User: The target is an ABM domain-containing protein.

Target sequence: MKNVIVAQISVKKEFNTEFLDFAEIMVTKSNNEDGCITYRLNKDVYNDNEYLFYEEYINKEAIDFHNTSSHFIDFINKISPMLLKEPIINIY

Starting nanobody, numbered sequentially along the chain: EVQLVESGGGLVQPGRSLTLSCAASGFVSEDDVMGWYRQAPGKQRELVAAILGSVAQYADSVKGRFTISRDNAKNSIYLQMNSLRPEDTALYYCAAFLWRLLRLYWGQGTQVTVSS

Co-folded model of the target and the binder:
Amino acid sequence: MKNVIVAQISVKKEFNTEFLDFAEIMVTKSNNEDGCITYRLNKDVYNDNEYLFYEEYINKEAIDFHNTSSHFIDFINKISPMLLKEPIINIY
Amino acid sequence: EVQLVESGGGLVQPGRSLTLSCAASGFVSEDDVMGWYRQAPGKQRELVAAILGSVAQYADSVKGRFTISRDNAKNSIYLQMNSLRPEDTALYYCAAFLWRLLRLYWGQGTQVTVSS
Repeated sequence: MKNVIVAQISVKKEFNTEFLDFAEIMVTKSNNEDGCITYRLNKDVYNDNEYLFYEEYINKEAIDFHNTSSHFIDFINKISPMLLKEPIINIY
Repeated sequence: EVQLVESGGGLVQPGRSLTLSCAASGFVSEDDVMGWYRQAPGKQRELVAAILGSVAQYADSVKGRFTISRDNAKNSIYLQMNSLRPEDTALYYCAAFLWRLLRLYWGQGTQVTVSS
């Protein structure tokens, strides 16, 4: 039932370009996961440093695969110092 | 607060086996990722294995030789390292990744040395 993740990320403005470079890799690799239906990054049209990841998976095992993947963990390690505030992450 | 305590490192000959253990305390739950990283002299820290639920993933260099396992009742993970090679020599770190907070925590590390 819960197969959708929505992650809201605020990035320090000086890191916008670097964040998007890493995020492009993350989006590409996540969409190549067998259990990933959709992995999208959206930018708020009114707030240039506010981003939303929309992620849809076939089941919980696919979410666990994503969360244990090297591309996800490496991405988080790289972007952690770029975050303006604590992310808001919900599962639906 | 998250605390991670590794044990089981040591000096072993090539081809032998070793088991690493890591006990987590604090706010690490069974819904959080746990894993092992390693750092060889002069190299960057690299992911070795990660586990959540029934899913385990491995670096290509250790697939078929290393096995990660998790005991949620003991809040612990283990790394069974078989067919050890000199290239496996490194400081091995236990890690916990609280994916809902995007926070990564590290242990102090345990040294594994594979040498003749």

All structures and binding effects here are computed, with no experimental measurement behind them. What does Val33Asp + Trp99Ser do to the binder?

Advisor: The modelled interaction gets much weaker, so the starting design remains the current lead. Val33 in CDR1 rests against target Asn67 and Thr68, and Trp99 in CDR3 against target Ile5, Asn67, Ile89 and Ile91. With both replaced, no reliable pose emerges. Losing nonpolar surface is a plausible cause, but neither replacement can be singled out.

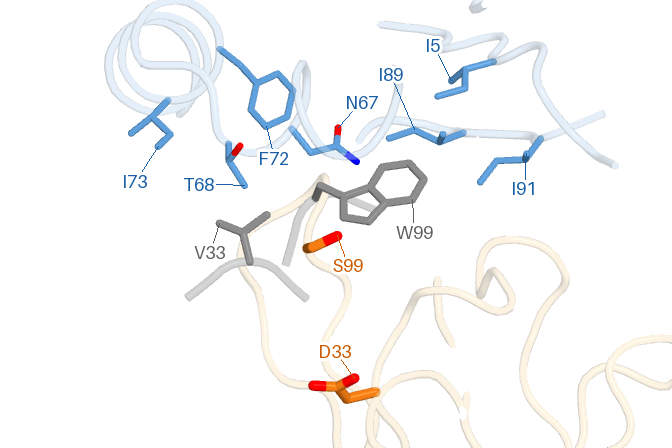
Val33Asp + Trp99Ser, with old side chains gray, new ones orange and target residues, including Asn67, Thr68 and Ile89, blue. Each close-up shows one of several predicted models, with close polar atoms joined by dashes; only those that persist from model to model count as bonds in the text.

User: What about Val33Leu?

Advisor: It scores far below the current lead. Valine's fit against target Asn67 and Thr68 gives way to an uncertain pose. Leucine is also nonpolar, which suggests that size or shape matters here.

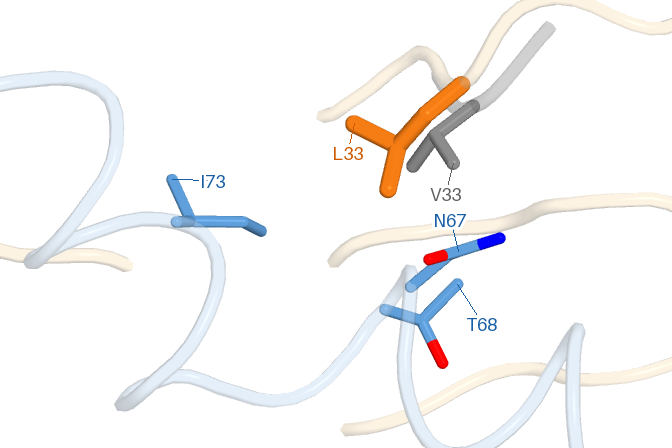
Val33Leu beside target Asn67, Thr68 and Ile73.

User: How does Leu52Arg fare?

Advisor: Predicted binding is much weaker. Like the CDR2 leucine, arginine lies against target Asp64, and it adds a salt bridge there and a hydrogen bond to target Asn67. However, binder Val55 loses contact with target Phe65. Accommodating a long, charged side chain may cost more than the new bonds repay.

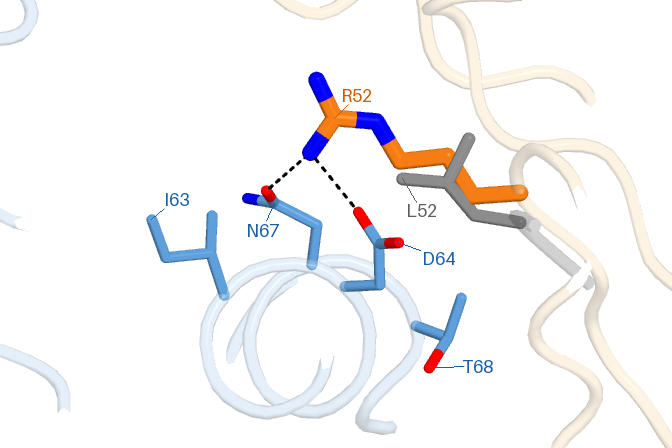
Leu52Arg with target Asp64, Asn67 and Thr68.

User: And Val33Glu?

Advisor: This is predicted to be very harmful. Where valine meets target Asn67 and Thr68, glutamate brings extra length and a charge, and the binder can no longer be placed reliably.

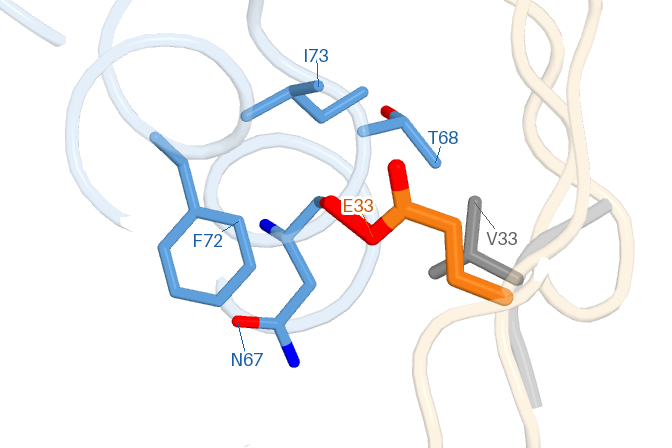
Val33Glu near target Asn67, Thr68, Phe72 and Ile73.

User: What happens with Arg100Gly?

Advisor: The design underperforms badly in silico and has no dependable pose. Arg100 only grazes target Ile89 and Ile91, so its contacts hardly explain the drop. Glycine may make CDR3 too flexible.

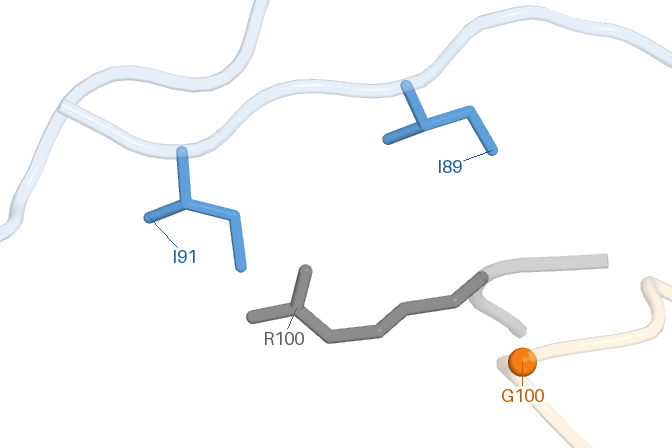
Arg100Gly beside target Ile89 and Ile91.

User: How about Val55Thr + Leu104Val?

Advisor: The pair is predicted to be harmless, but brings no gain and is not kept. In CDR2, Thr55 retains valine's contact with target Asp64 but loses Phe65. In CDR3, Val104 meets target Asn77 as leucine does. Binder Leu102 gains a backbone hydrogen bond to target Ser80, while binder Phe97 leaves target Phe72 and Ile76, so the changes may cancel out.

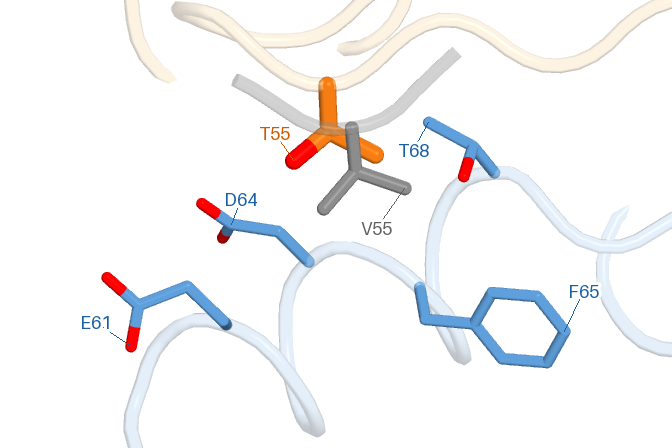
Val55Thr among target Glu61, Asp64, Phe65 and Thr68.

User: What does Gly53His do?

Advisor: Predicted binding is stronger, and this design becomes the current lead. The CDR2 glycine scarcely reaches target Asp64, whereas histidine both presses against it and forms a hydrogen bond with it. The ring probably fills unused space while offering the acidic group a polar partner.

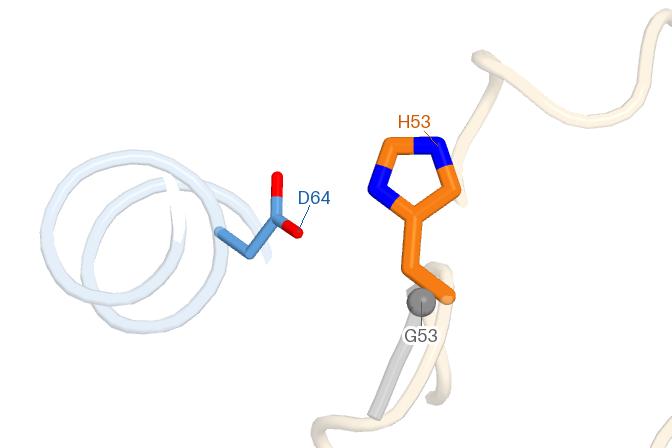
Gly53His beside target Asp64.

User: And Gln57Leu + Arg103Phe?

Advisor: This design scores far below the current lead and yields no trustworthy pose. Gln57 in CDR2 lies against target Phe65 and Thr68, hydrogen bonding to the Phe65 backbone and to Thr68. Leucine's side chain cannot make those bonds. Arg103 in CDR3 has no consistent target contact, but its replacement could still contribute.

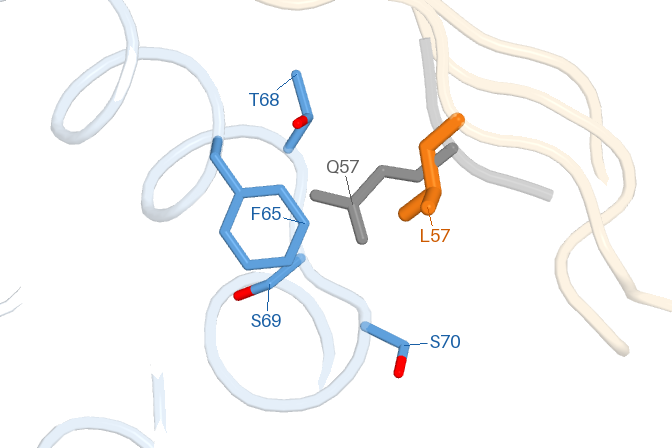
Gln57Leu with target Phe65, Thr68, Ser69 and Ser70.

User: What is the effect of Arg100Ser?

Advisor: The modelled interaction gets far weaker. In the current lead, Arg100 forms a hydrogen bond to the backbone of target Ile89, while serine merely brushes target Glu86. Binder Trp99 also loses target Ile91, and binder Leu102 loses target Ile76. A long side chain here may help seat the surrounding loop.

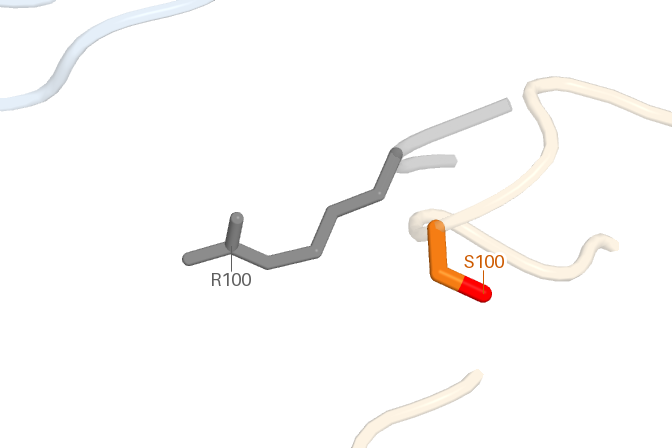
Arg100Ser, with the old binder laid onto the new pose.

User: How does Gln57Ala compare?

Advisor: It underperforms the current lead in silico. Alanine still touches target Thr68, but gives up the Phe65 contact and glutamine's hydrogen bonds. The amide's reach and polarity appear to suit this end of the target helix.

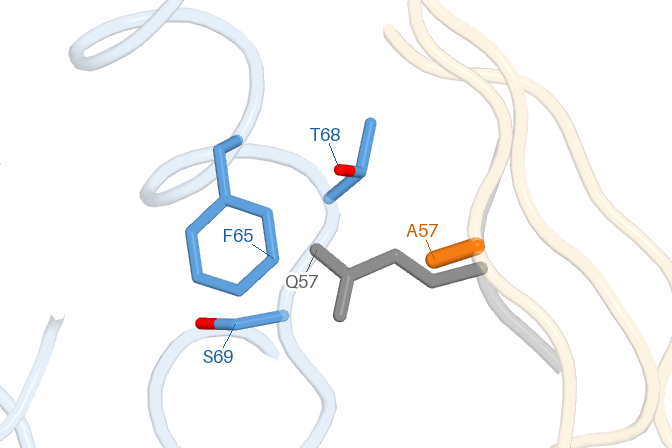
Gln57Ala near target Phe65, Thr68 and Ser69.

User: What about Trp99Leu?

Advisor: This is predicted to be helpful, and it joins His53 in the current lead. Before the replacement, tryptophan leans on target Ile89 and Ile91, whereas leucine settles against target Asn67 and Phe72. A smaller side chain that is still hydrophobic may fit more comfortably beside that aromatic ring.

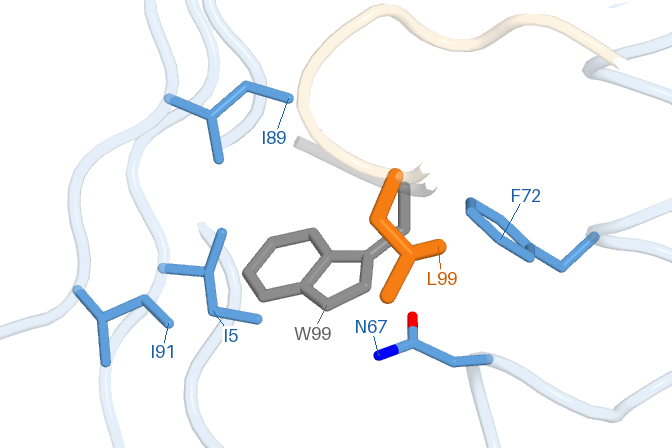
Trp99Leu among target Asn67, Phe72, Ile89 and Ile91.

User: And Arg100Met?

Advisor: Predicted binding is about the same, so the current lead stands. Arginine now only skims target Glu86, Pro87 and Ile89, while methionine rests on Ile89. Taken with the glycine and serine designs, this suggests that length matters more here than charge.

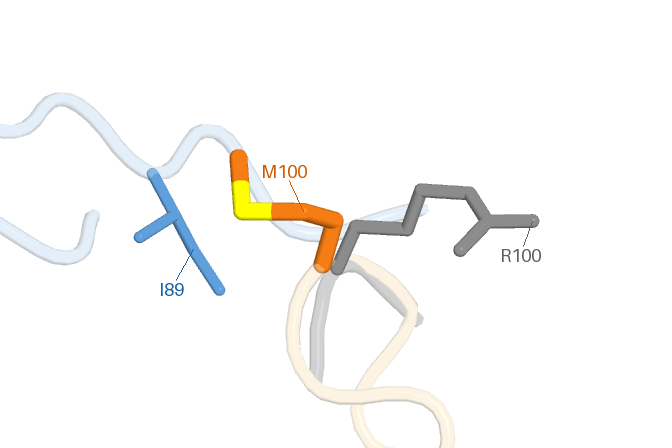
Arg100Met beside target Ile89.

User: What does Leu52Val change?

Advisor: It scores roughly level with the current lead and is not carried forward. Valine keeps leucine's contact with target Asp64 and adds Thr68. This position seems to accept either modest nonpolar side chain far more readily than arginine.

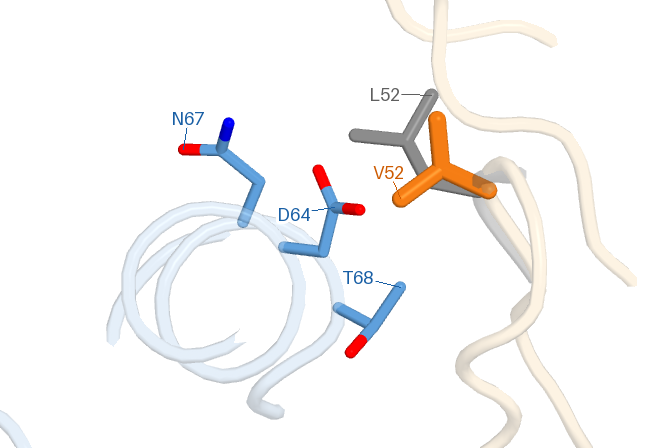
Leu52Val with target Asp64, Asn67 and Thr68.

User: How does Gln57Ile + Leu101Trp do?

Advisor: The pair is predicted to be very harmful. Ile57 stays against target Phe65 and Thr68 but lacks glutamine's hydrogen bonds, and Trp101 in CDR3 touches target Glu86 as leucine does. Binder Ala50 loses target Thr68, and binder Leu102 loses its backbone hydrogen bond to target Ser80. The result fits a need for glutamine at 57, though tryptophan's bulk may share the blame.

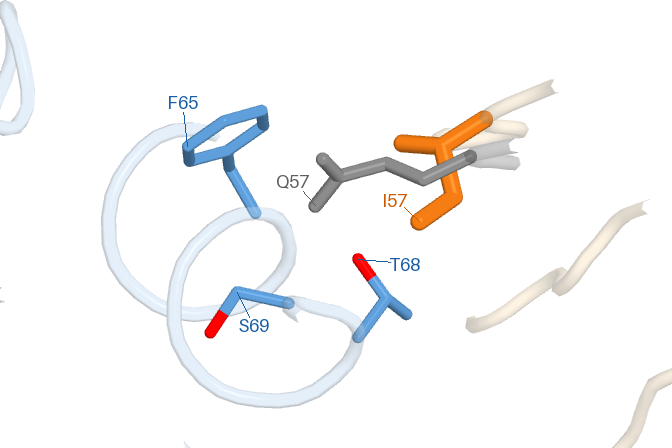
Gln57Ile near target Phe65, Thr68 and Ser69.

User: What about Leu102Phe + Leu104Trp?

Advisor: Predicted binding is far weaker. Leu102 in CDR3 nestles among target Ile9, Ile76, Pro87 and Ile89. Phenylalanine trades Ile9 and Ile89 for target Ile79 and Leu83, and loses the backbone bond to Ser80. Trp104 keeps the contact with target Asn77, adds a hydrogen bond to it and reaches Ile73 and Ile76, while binder Leu101 leaves target Glu86. Together, the larger rings may shift the loop out of a better fit.

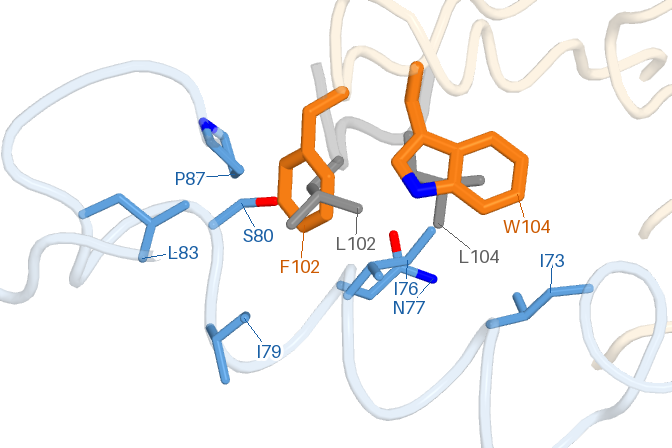
Leu102Phe + Leu104Trp with target Ile73, Ile76, Asn77, Leu83 and Pro87.

User: And Arg100Met + Leu104Asn?

Advisor: This design outperforms the current lead in silico and takes its place. Met100 rests on target Ile89, which arginine only skims. Asn104 exchanges leucine's packing against target Asn77 for a hydrogen bond, and binder Tyr37 in the framework gains a hydrogen bond to Asn77 too. Since Arg100Met alone makes little difference, the gain points to Leu104Asn, at least alongside methionine. The target's amide probably prefers polar neighbours.

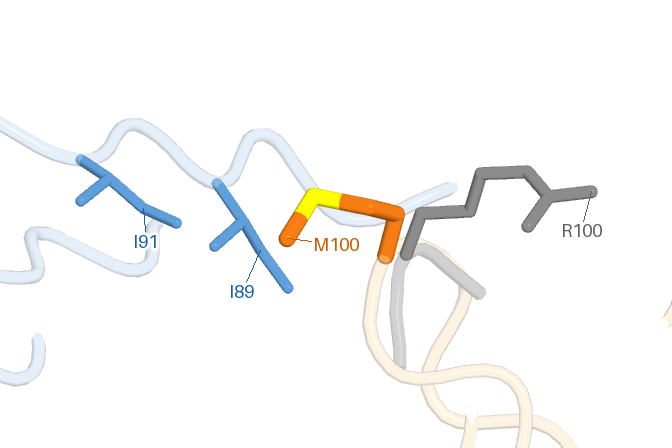
Arg100Met beside target Ile89 and Ile91.

User: What happens with Val33His?

Advisor: It scores far below the current lead. Histidine keeps valine's contact with target Thr68, reaches Ile73 and swaps packing against Asn67 for a hydrogen bond to its backbone. Meanwhile, binder Tyr37 loses its bond to target Asn77, and binder Leu52 loses target Asn67. As with the other replacements here, the site seems to suit valine's compact, nonpolar shape better.

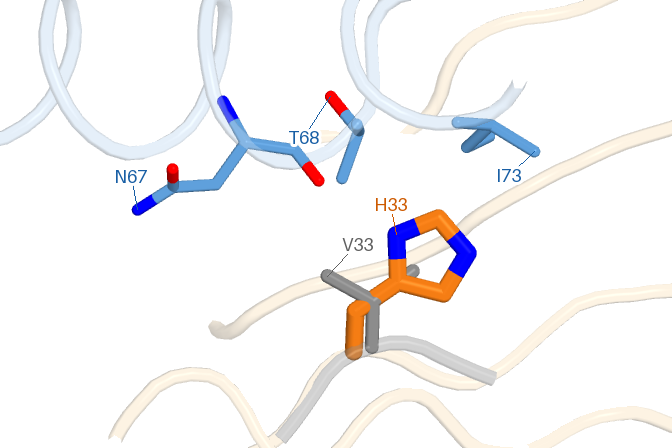
Val33His near target Asn67, Thr68 and Ile73.

User: Which design ranks highest, and what does this target want from a binder?

Advisor: The best carries Gly53His + Trp99Leu + Arg100Met + Leu104Asn. It scores far above the starting design, and its interface is predicted with confidence.

Its sequence: EVQLVESGGGLVQPGRSLTLSCAASGFVSEDDVMGWYRQAPGKQRELVAAILHSVAQYADSVKGRFTISRDNAKNSIYLQMNSLRPEDTALYYCAAFLLMLLRNYWGQGTQVTVSS

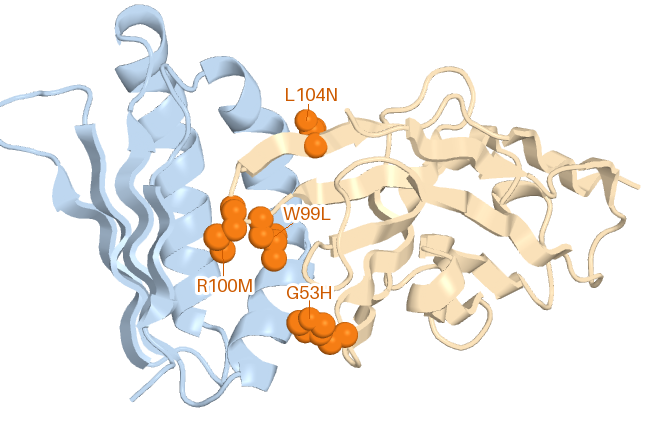
The whole final complex, with the target pale blue, the binder pale orange and side chains that differ from the start as orange spheres.

Along the target's helical stretch from Lys60 to Thr68, the predictions favor compact packing flanked by hydrogen bonds. On the binder, that means valine at 33, leucine or valine at 52, His53 bonding to target Lys60 and Asp64, and Gln57 bonding to target Thr68 and the Phe65 backbone.

In CDR3, they favor leucine at 99 against target Asn67 and Phe72, and a long side chain at 100 near target Ile89. The best design also keeps Leu102 in the hydrophobic patch around target Ile9, Ile76 and Ile89, while binder Asn104 and Tyr37 give target Asn77 polar partners.

The predictions argue against larger or charged residues at binder position 33, arginine at 52, nonpolar replacements at 57, glycine or serine at 100, and aromatic rings at 102 and 104 together. New contacts alone are a poor guide, since several designs gain them, lose others nearby and score far lower.